Side-chain replacements in a minibinder against a YokE-like PH domain protein

The target was a YokE-like PH domain-containing protein from Flavobacteriaceae, possibly a single domain of it, with this sequence: MNSFYKTIKGEETLFKIKKKSEIGFWQYQILGLFSYFVNKSSDYLIITDRRILIVIKDEIVNNLQYEDFSKIKYNSISGILSFQNTLNKTKNLSLKKLRLTYEEIQLLKKKLDV

Its site combined a helical stretch rich in aromatic residues with a region of loops and helix bearing both hydrophobic and basic side chains.

The starting design was a 94-residue minibinder: GAEEYRKQIKKNEKKLKRLERILDTHNHFYHSTFFYLLVRAIALADKDPKEAKEIIETMITIFIPHVIYGGYLERKIEKTKDLIQKYVRLLAGQ

Here is the predicted structure of the unmutated complex.
């Protein structure tokens, strides 16, 4: 069950990337080829009108509230997303764990900078 | 520039595929060996439980070097994925 739906209930999703999670080394050693049939977890980047979520293997690893969508910036070279939190302080969030594809990066840049 | 980044991405994707093949072959070999020894241990469980136990202990002993080499391959694969990602980010920043 994806518990992040409870977290964003009532919020408008502005941007979402969903990726299939990678199979871990030990998962493969225990399950062998069956790993591919049972691996149903996903990684996400979700930006709502209130927050930025990073979800890895269906677990929330970052839940960061922000004030102003227009202040969210992404540096593709560093892989870092910057934004203003609810205390008006600049925060940085690395997206490197998601290993975004070229196309996913372009989609993110378009959403943030158009 | 962008041509060099694309070249590095292609080069490292080829390396990644090779490493993934090697790891897959390694895992196949290990899993086949483990299955063979397990079947032997089961066949001896009632007839010669001491020998069955020794086979299980051998399986555990042989497992260690396979995990060490498999772990090494996994780390190389992860480093290669990270390098590819670095060039993808550089290309996207053009």
């Amino acid at each position: 069950m994806n518990s992040f739906y409870k977290t964003i209930k009532g919020e408008e999703t502005l941007f979402k990337i969903k990726k299939k999670s990678e199979i871990g080394f030990w998962q493969y050693q225990i399950l062998g080829l069956f790993s591919y049939f049972v691996n149903k977890s996903s990684d996400y980047l979700i930006i709502t009108d209130r927050r930025i979520l990073i979800v890895i293997k269906d677990e929330i690893v970052n839940n960061l509230q922000y004030e102003d969508f227009s202040k969210i910036k992404y540096n593709s070279i560093s892989g870092i997303l910057s934004f203003q939190n609810t205390l008006n302080k600049t925060k940085n969030l690395s997206l490197k764990k998601l290993r975004l594809t070229y196309e996913e990066i372009q989609l993110l840049k378009k959403k943030l900078d158009v | 520039g962008a041509e060099e980044y694309r070249k590095q991405i292609k080069k490292n994707e080829k390396k990644l595929k090779r490493l993934e093949r090697i790891l897959d072959t390694h895992n196949h070999f290990y899993h086949s060996t483990f299955f063979y020894l397990l079947v032997r241990a089961i066949a001896l469980a009632d007839k010669d439980p001491k020998e069955a136990k020794e086979i299980i202990e051998t399986m555990i002993t042989i497992f260690i070097p396979h995990v060490i080499y498999g772990g090494y391959l996994e780390r190389k694969i992860e480093k290669t994925k990270d390098l590819i990602q670095k060039y993808v980010r550089l290309l996207a920043g053009q």

Binder helix 1 lay against target Y28 and Q29. Helix 2 ran from target W26 and F25, past E22 and R99, to I77 and Y102. All the structures and binding outcomes here were predicted from modeled interfaces, and none was measured.

Trial 1 was D24Y/R89S. Binder D24 only grazed target Y28, whereas binder R89 lay against target S76, I77 and K96 and hydrogen-bonded to the I77 backbone. Once the pair was introduced, the predicted interaction weakened sharply, and the binder could not be placed reliably. Serine is probably too short to do the arginine's job, although the tyrosine may have contributed.

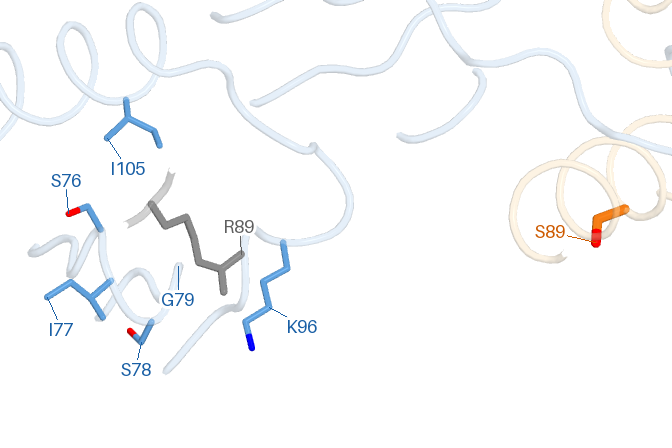
R89S overlaid on the baseline pose near target S76, I77 and K96, with the old side chain gray, the new one orange and target residues blue. The close-ups each come from a single predicted structure, whose polar contacts are dashed; a bond that most other predictions lack is treated as absent in the text.

Trial 2 was H28S/L91F. Binder H28 had marginal contact with target L33, and binder L91 rested on target Y102. The computed verdict was a badly impaired binder, with no dependable bound structure. A rigid ring may fit poorly where leucine met the tyrosine, but the two replacements were not separated.

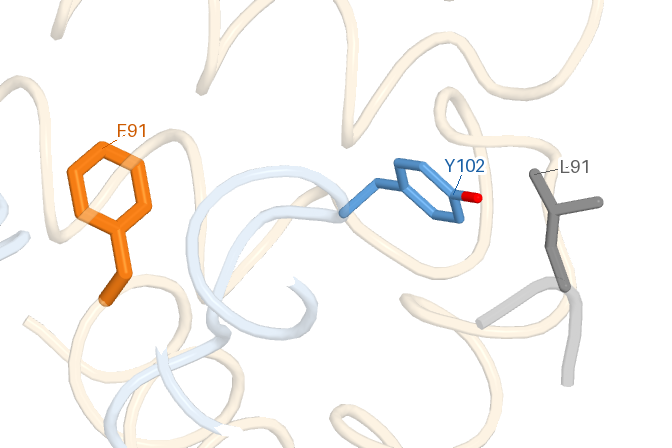
L91F overlaid on the baseline pose beside target Y102.

Trial 3, G70S, added a side chain to a binder glycine that just brushed target F25. For binding, the replacement was predicted to be about neutral. The serine settled against F25, while binder H31 lost contact with target Y28. These small changes may have offset each other, and the glycine stayed.

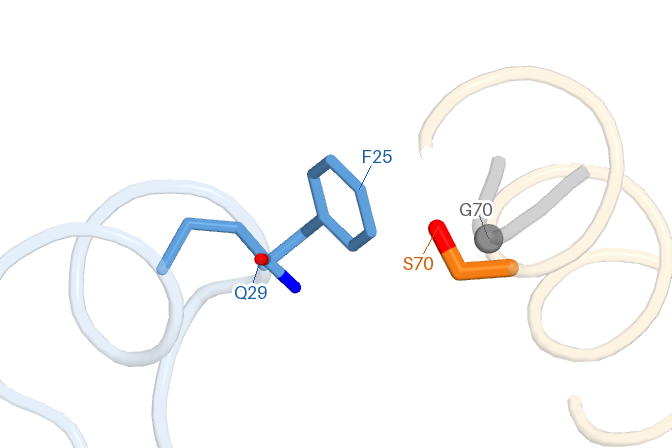
G70S with target F25 and Q29.

Trial 4 was D82E/A92Y. Binder D82 formed a salt bridge with target R99, while binder A92 nestled against target Y102 and I105, its backbone hydrogen-bonded to K109. Against the baseline, meaning the best design so far, this variant lost heavily on predicted affinity. No trustworthy complex emerged. Crowding by a tyrosine in an alanine's space seems likely, though the longer acid cannot be cleared.

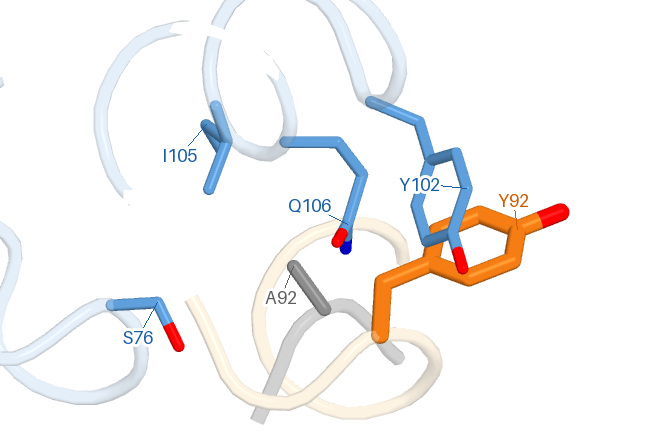
A92Y overlaid on the baseline pose among target S76, Y102, I105 and Q106.

Trial 5, Y30V/R89P, changed a binder tyrosine with no consistent target contact and the arginine that bonded to the backbone of target I77. Relative to the baseline, it seemed to strongly disfavor complex formation in the model, leaving the binding geometry uncertain. Proline lacks both arginine's reach and a backbone NH, so it plausibly removed contacts and distorted helix 2. Valine might also have unsettled helix 1.

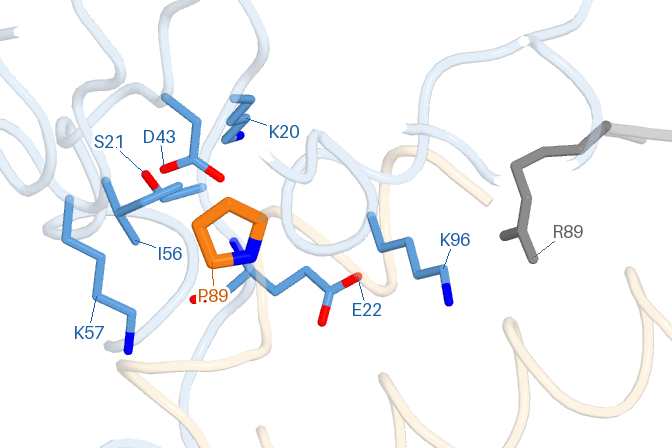
R89P overlaid on the baseline pose, with target residues including E22, D43 and K96.

Trial 6, E78D, shortened a binder acid that paired with target R99 and sat near the similarly charged target E22. With this replacement, the predicted interaction persisted essentially unaltered. Aspartate remained near E22 but lost the salt bridge, suggesting that this particular ion pair was worth little, as is common when water competes for the charges. The baseline kept glutamate.

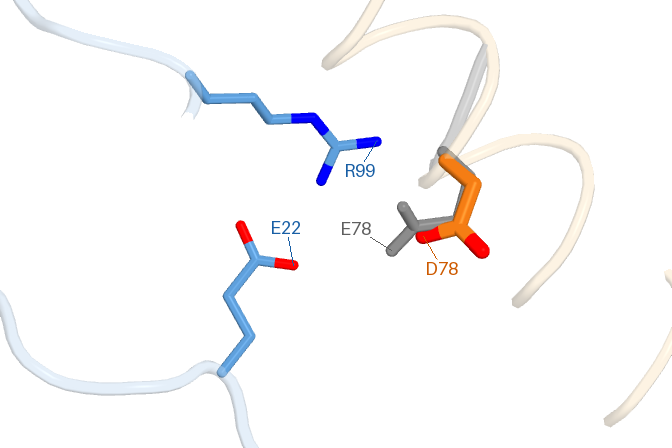
E78D with target E22 and R99.

Trial 7, L91W, changed only the binder leucine lying on target Y102. The prediction was a severely impaired binder that had no convincing placement. Here the position was isolated, and the likely reading is that it could not accommodate a large aromatic group, which would also fit trial 2.

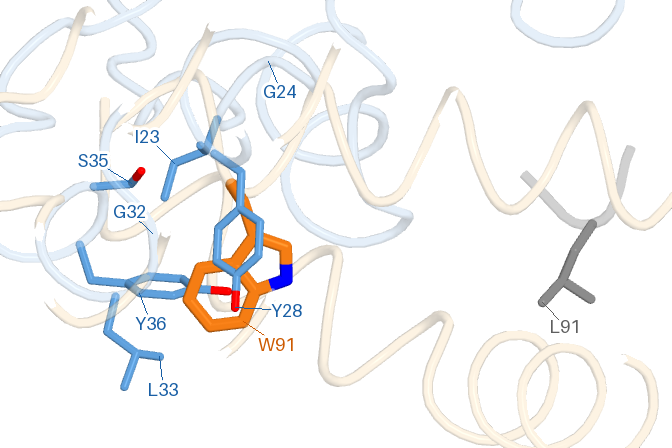
L91W overlaid on the baseline pose, with target residues including Y28, L33 and Y36.

Trial 8, V88D, replaced another binder residue in contact with target Y102. For binding, it was predicted to be highly detrimental, and the new contacts could not be read with confidence. Covering a carboxylate without a partner is costly, and aspartate is a poor helix former, so either effect could have been responsible.

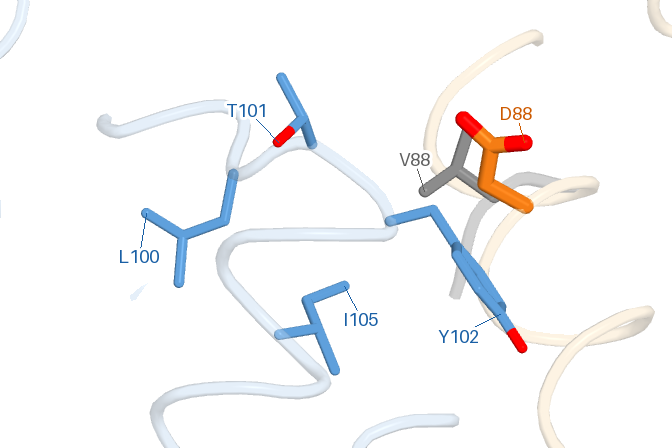
V88D overlaid on the baseline pose near target L100, T101, Y102 and I105.

Trial 9 was K81Y/Q85M. Both original binder residues leaned on target R99; K81 also formed a salt bridge with target E22, and Q85 hydrogen-bonded to the backbone of target L100. Against the baseline, the variant lost by a wide margin on predicted affinity and gave no reliable pose. Tyrosine cannot supply the charge, nor methionine the hydrogen bond, and either loss may have mattered.

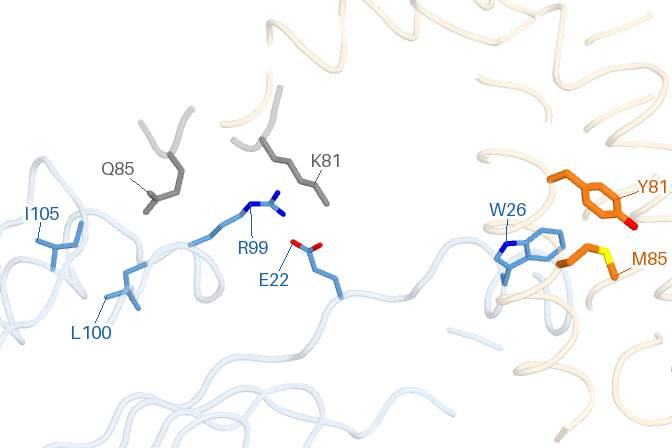
K81Y/Q85M overlaid on the baseline pose near target E22, R99 and L100.

Trial 10, L91K, put a flexible, charged side chain in place of the binder leucine on target Y102. Relative to the baseline, it seemed to disfavor complex formation in the model. Lysine still lay on Y102, binder R89 gained a backbone hydrogen bond with target S76, and binder H31 lost contact with target Y28. Lysine's methylene chain probably imitated leucine only in part.

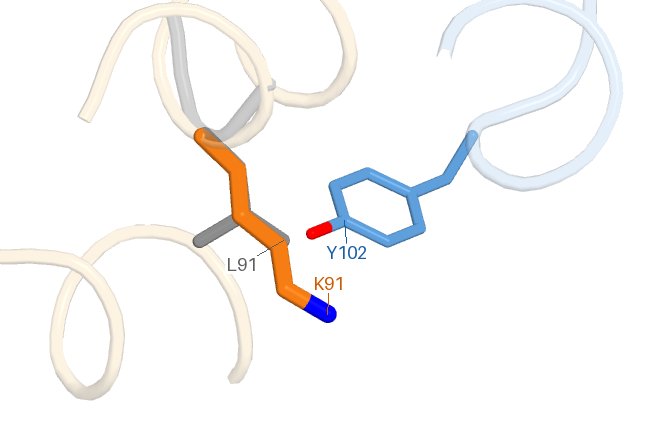
L91K beside target Y102.

Trial 11 was K81W/A92W, replacing the binder lysine at target E22 and R99 and the binder alanine against target Y102 and I105. Once both tryptophans were introduced, the predicted interaction weakened greatly, with no well-defined complex. A lost salt bridge, crowding at the end of the helix, or both could explain it.

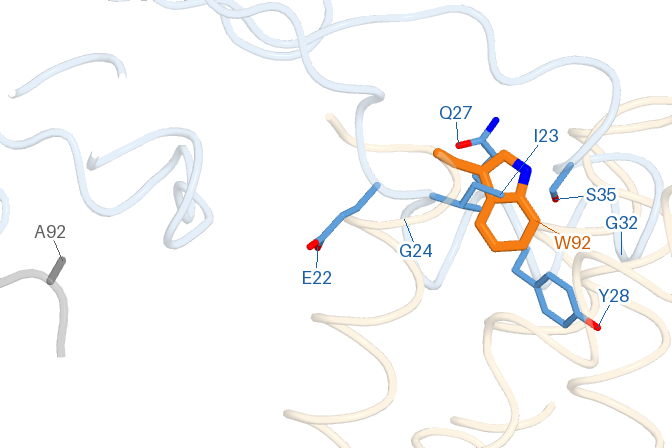
A92W overlaid on the baseline pose, with target residues including E22, Q27 and Y28.

Trial 12, L23Y, changed a leucine in binder helix 1 that had no lasting contact with the target. The computed verdict was an improved binder. The tyrosine lay against target Y28 and hydrogen-bonded to Q29. Binder D24 gained a hydrogen bond to target Y28 and binder V67 reached target F25, although binder H31 no longer touched target Y28. A longer aromatic side chain with a polar tip apparently extended the interface to surface the leucine had left unused. L23Y was carried forward as the new baseline.

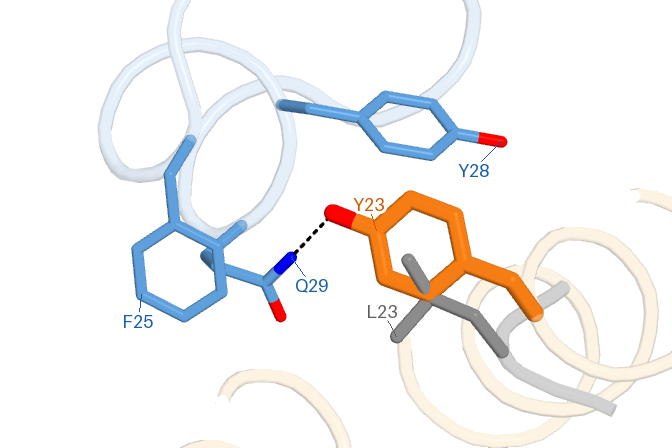
L23Y with target F25, Y28 and Q29.

Trial 13 was K81G/V88E. In this baseline, binder K81 still met target E22 and R99, and binder V88 touched target T101 and Y102. For binding, the pair was predicted to be very detrimental, and the binder's position became uncertain. An acid at position 88 echoed trial 8, but glycine also removed the lysine's charge and may have loosened the helix.

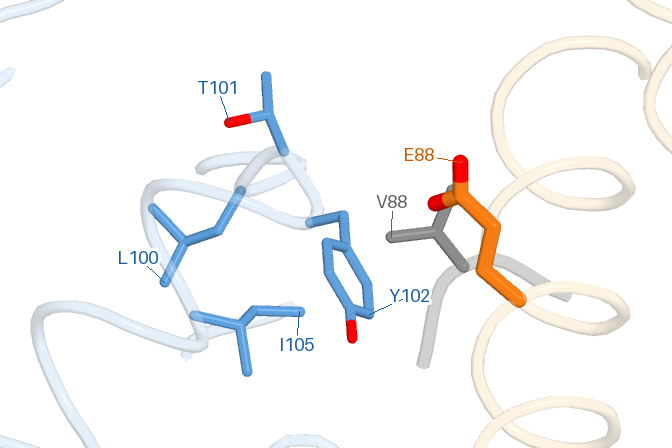
V88E overlaid on the baseline pose near target L100, T101, Y102 and I105.

Trial 14, D24N, removed the charge from the binder aspartate that now hydrogen-bonded to target Y28. Against the baseline, the variant roughly tied on predicted affinity. Asparagine kept the bond, so a polar group of this size appeared sufficient, charged or not. The baseline retained aspartate.

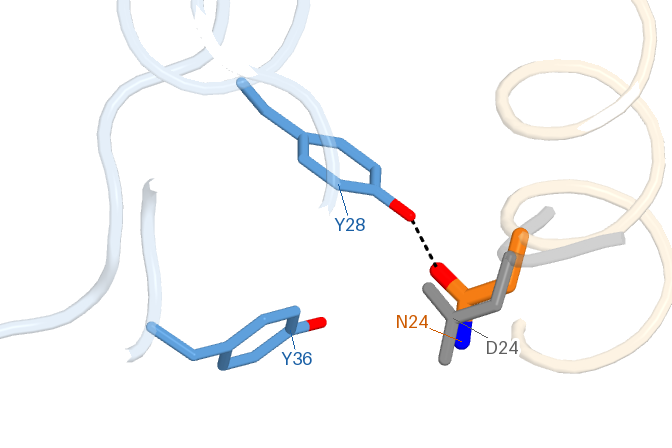
D24N with target Y28 and Y36.

Trial 15 was G70A/E74H. Binder G70 scarcely reached target F25, while binder E74 rested against it. Relative to the baseline, the pair seemed to favor complex formation in the model. Both new side chains contacted target F25, as did binder Y23, which gave up its hydrogen bond to target Q29; binder V67 lost its contact with F25. A methyl group and an imidazole may suit a phenyl ring better than a gap and an acid, and alanine generally stabilizes helices. Neither replacement can take the credit alone, especially as serine at position 70 had touched F25 without predicted benefit. Both joined L23Y in the baseline.

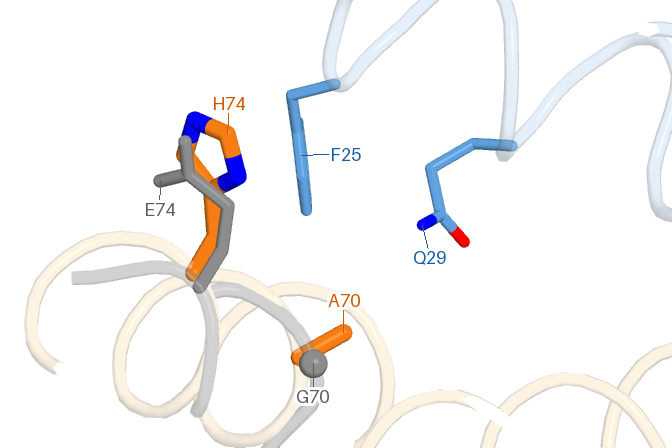
G70A/E74H with target F25 and Q29.

Trial 16, K81E, reversed the charge of the binder lysine that paired with target E22 while lying against the positively charged target R99. Once it was introduced, the predicted interaction weakened. Glutamate formed a salt bridge with R99 but now faced the negative E22, and binder E78 lost its salt bridge and backbone hydrogen bond to target R99. With binder E78 and D82 already nearby, another acid probably concentrated too much negative charge while depriving E22 of its partner.

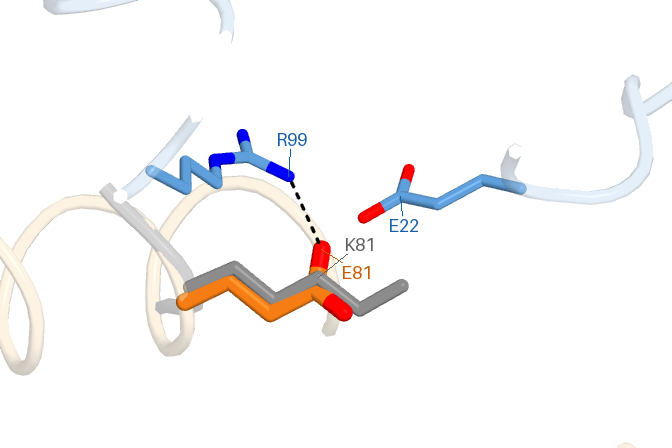
K81E with target E22 and R99.

Trial 17 was D82L/R89A, replacing the binder acid paired with target R99 and the binder arginine spanning target S76, I77 and K96. The computed verdict was a greatly impaired binder. Leucine hardly reached R99, and alanine kept only a contact with I77. Binder A92 gained a backbone hydrogen bond to target S76, but the hydrogen bonds from binder E78 and Q85 to target R99 and L100 disappeared, as did binder L90's contact with target I77. The pair seems to have loosened a long stretch of helix 2, with each replacement's share unknown.

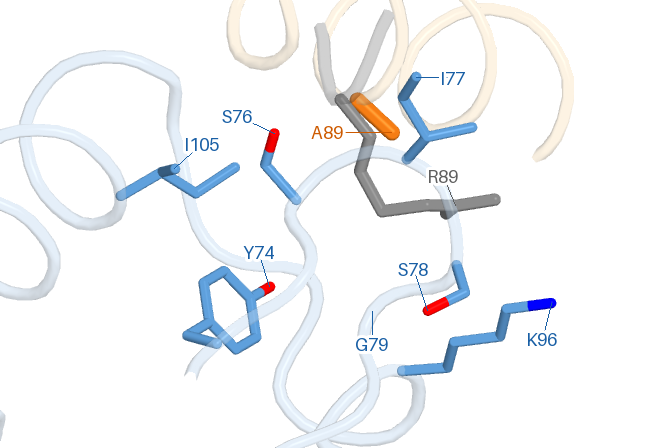
R89A with target residues including S76, I77 and K96.

The best design overall was L23Y/G70A/E74H, which ranked far above the start in predicted binding and had a confidently modeled interface: GAEEYRKQIKKNEKKLKRLERIYDTHNHFYHSTFFYLLVRAIALADKDPKEAKEIIETMITIFIPHVIYAGYLHRKIEKTKDLIQKYVRLLAGQ

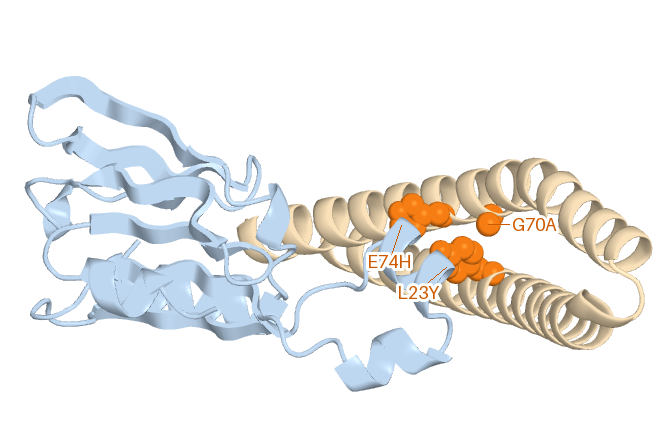
The whole final complex, with the target pale blue, the binder pale orange and the side chains of L23Y/G70A/E74H as orange spheres.

The predictions favored a binder that covered the target's aromatic patch at F25, W26 and Y28. On the binder, that meant tyrosine at 23, alanine at 70 together with histidine at 74, and either aspartate or asparagine at 24. Binder F63 and V67 covered target W26, and binder N27, H31 and H66 hydrogen-bonded to target Q29, though none of these was varied.

Farther along helix 2, the predictions favored keeping binder K81 opposite target E22, and the aliphatic V88 and L91 against target Y102, while position 78 accepted either acid. They also favored retaining binder D82 beside target R99, Q85 and R89 for hydrogen bonds to the target backbone, and a small residue at 92, although that evidence came only from paired replacements. The things to avoid were acids at 81 or 88, lysine or a large ring at 91, and probably bulk at 92 or a short side chain at 89.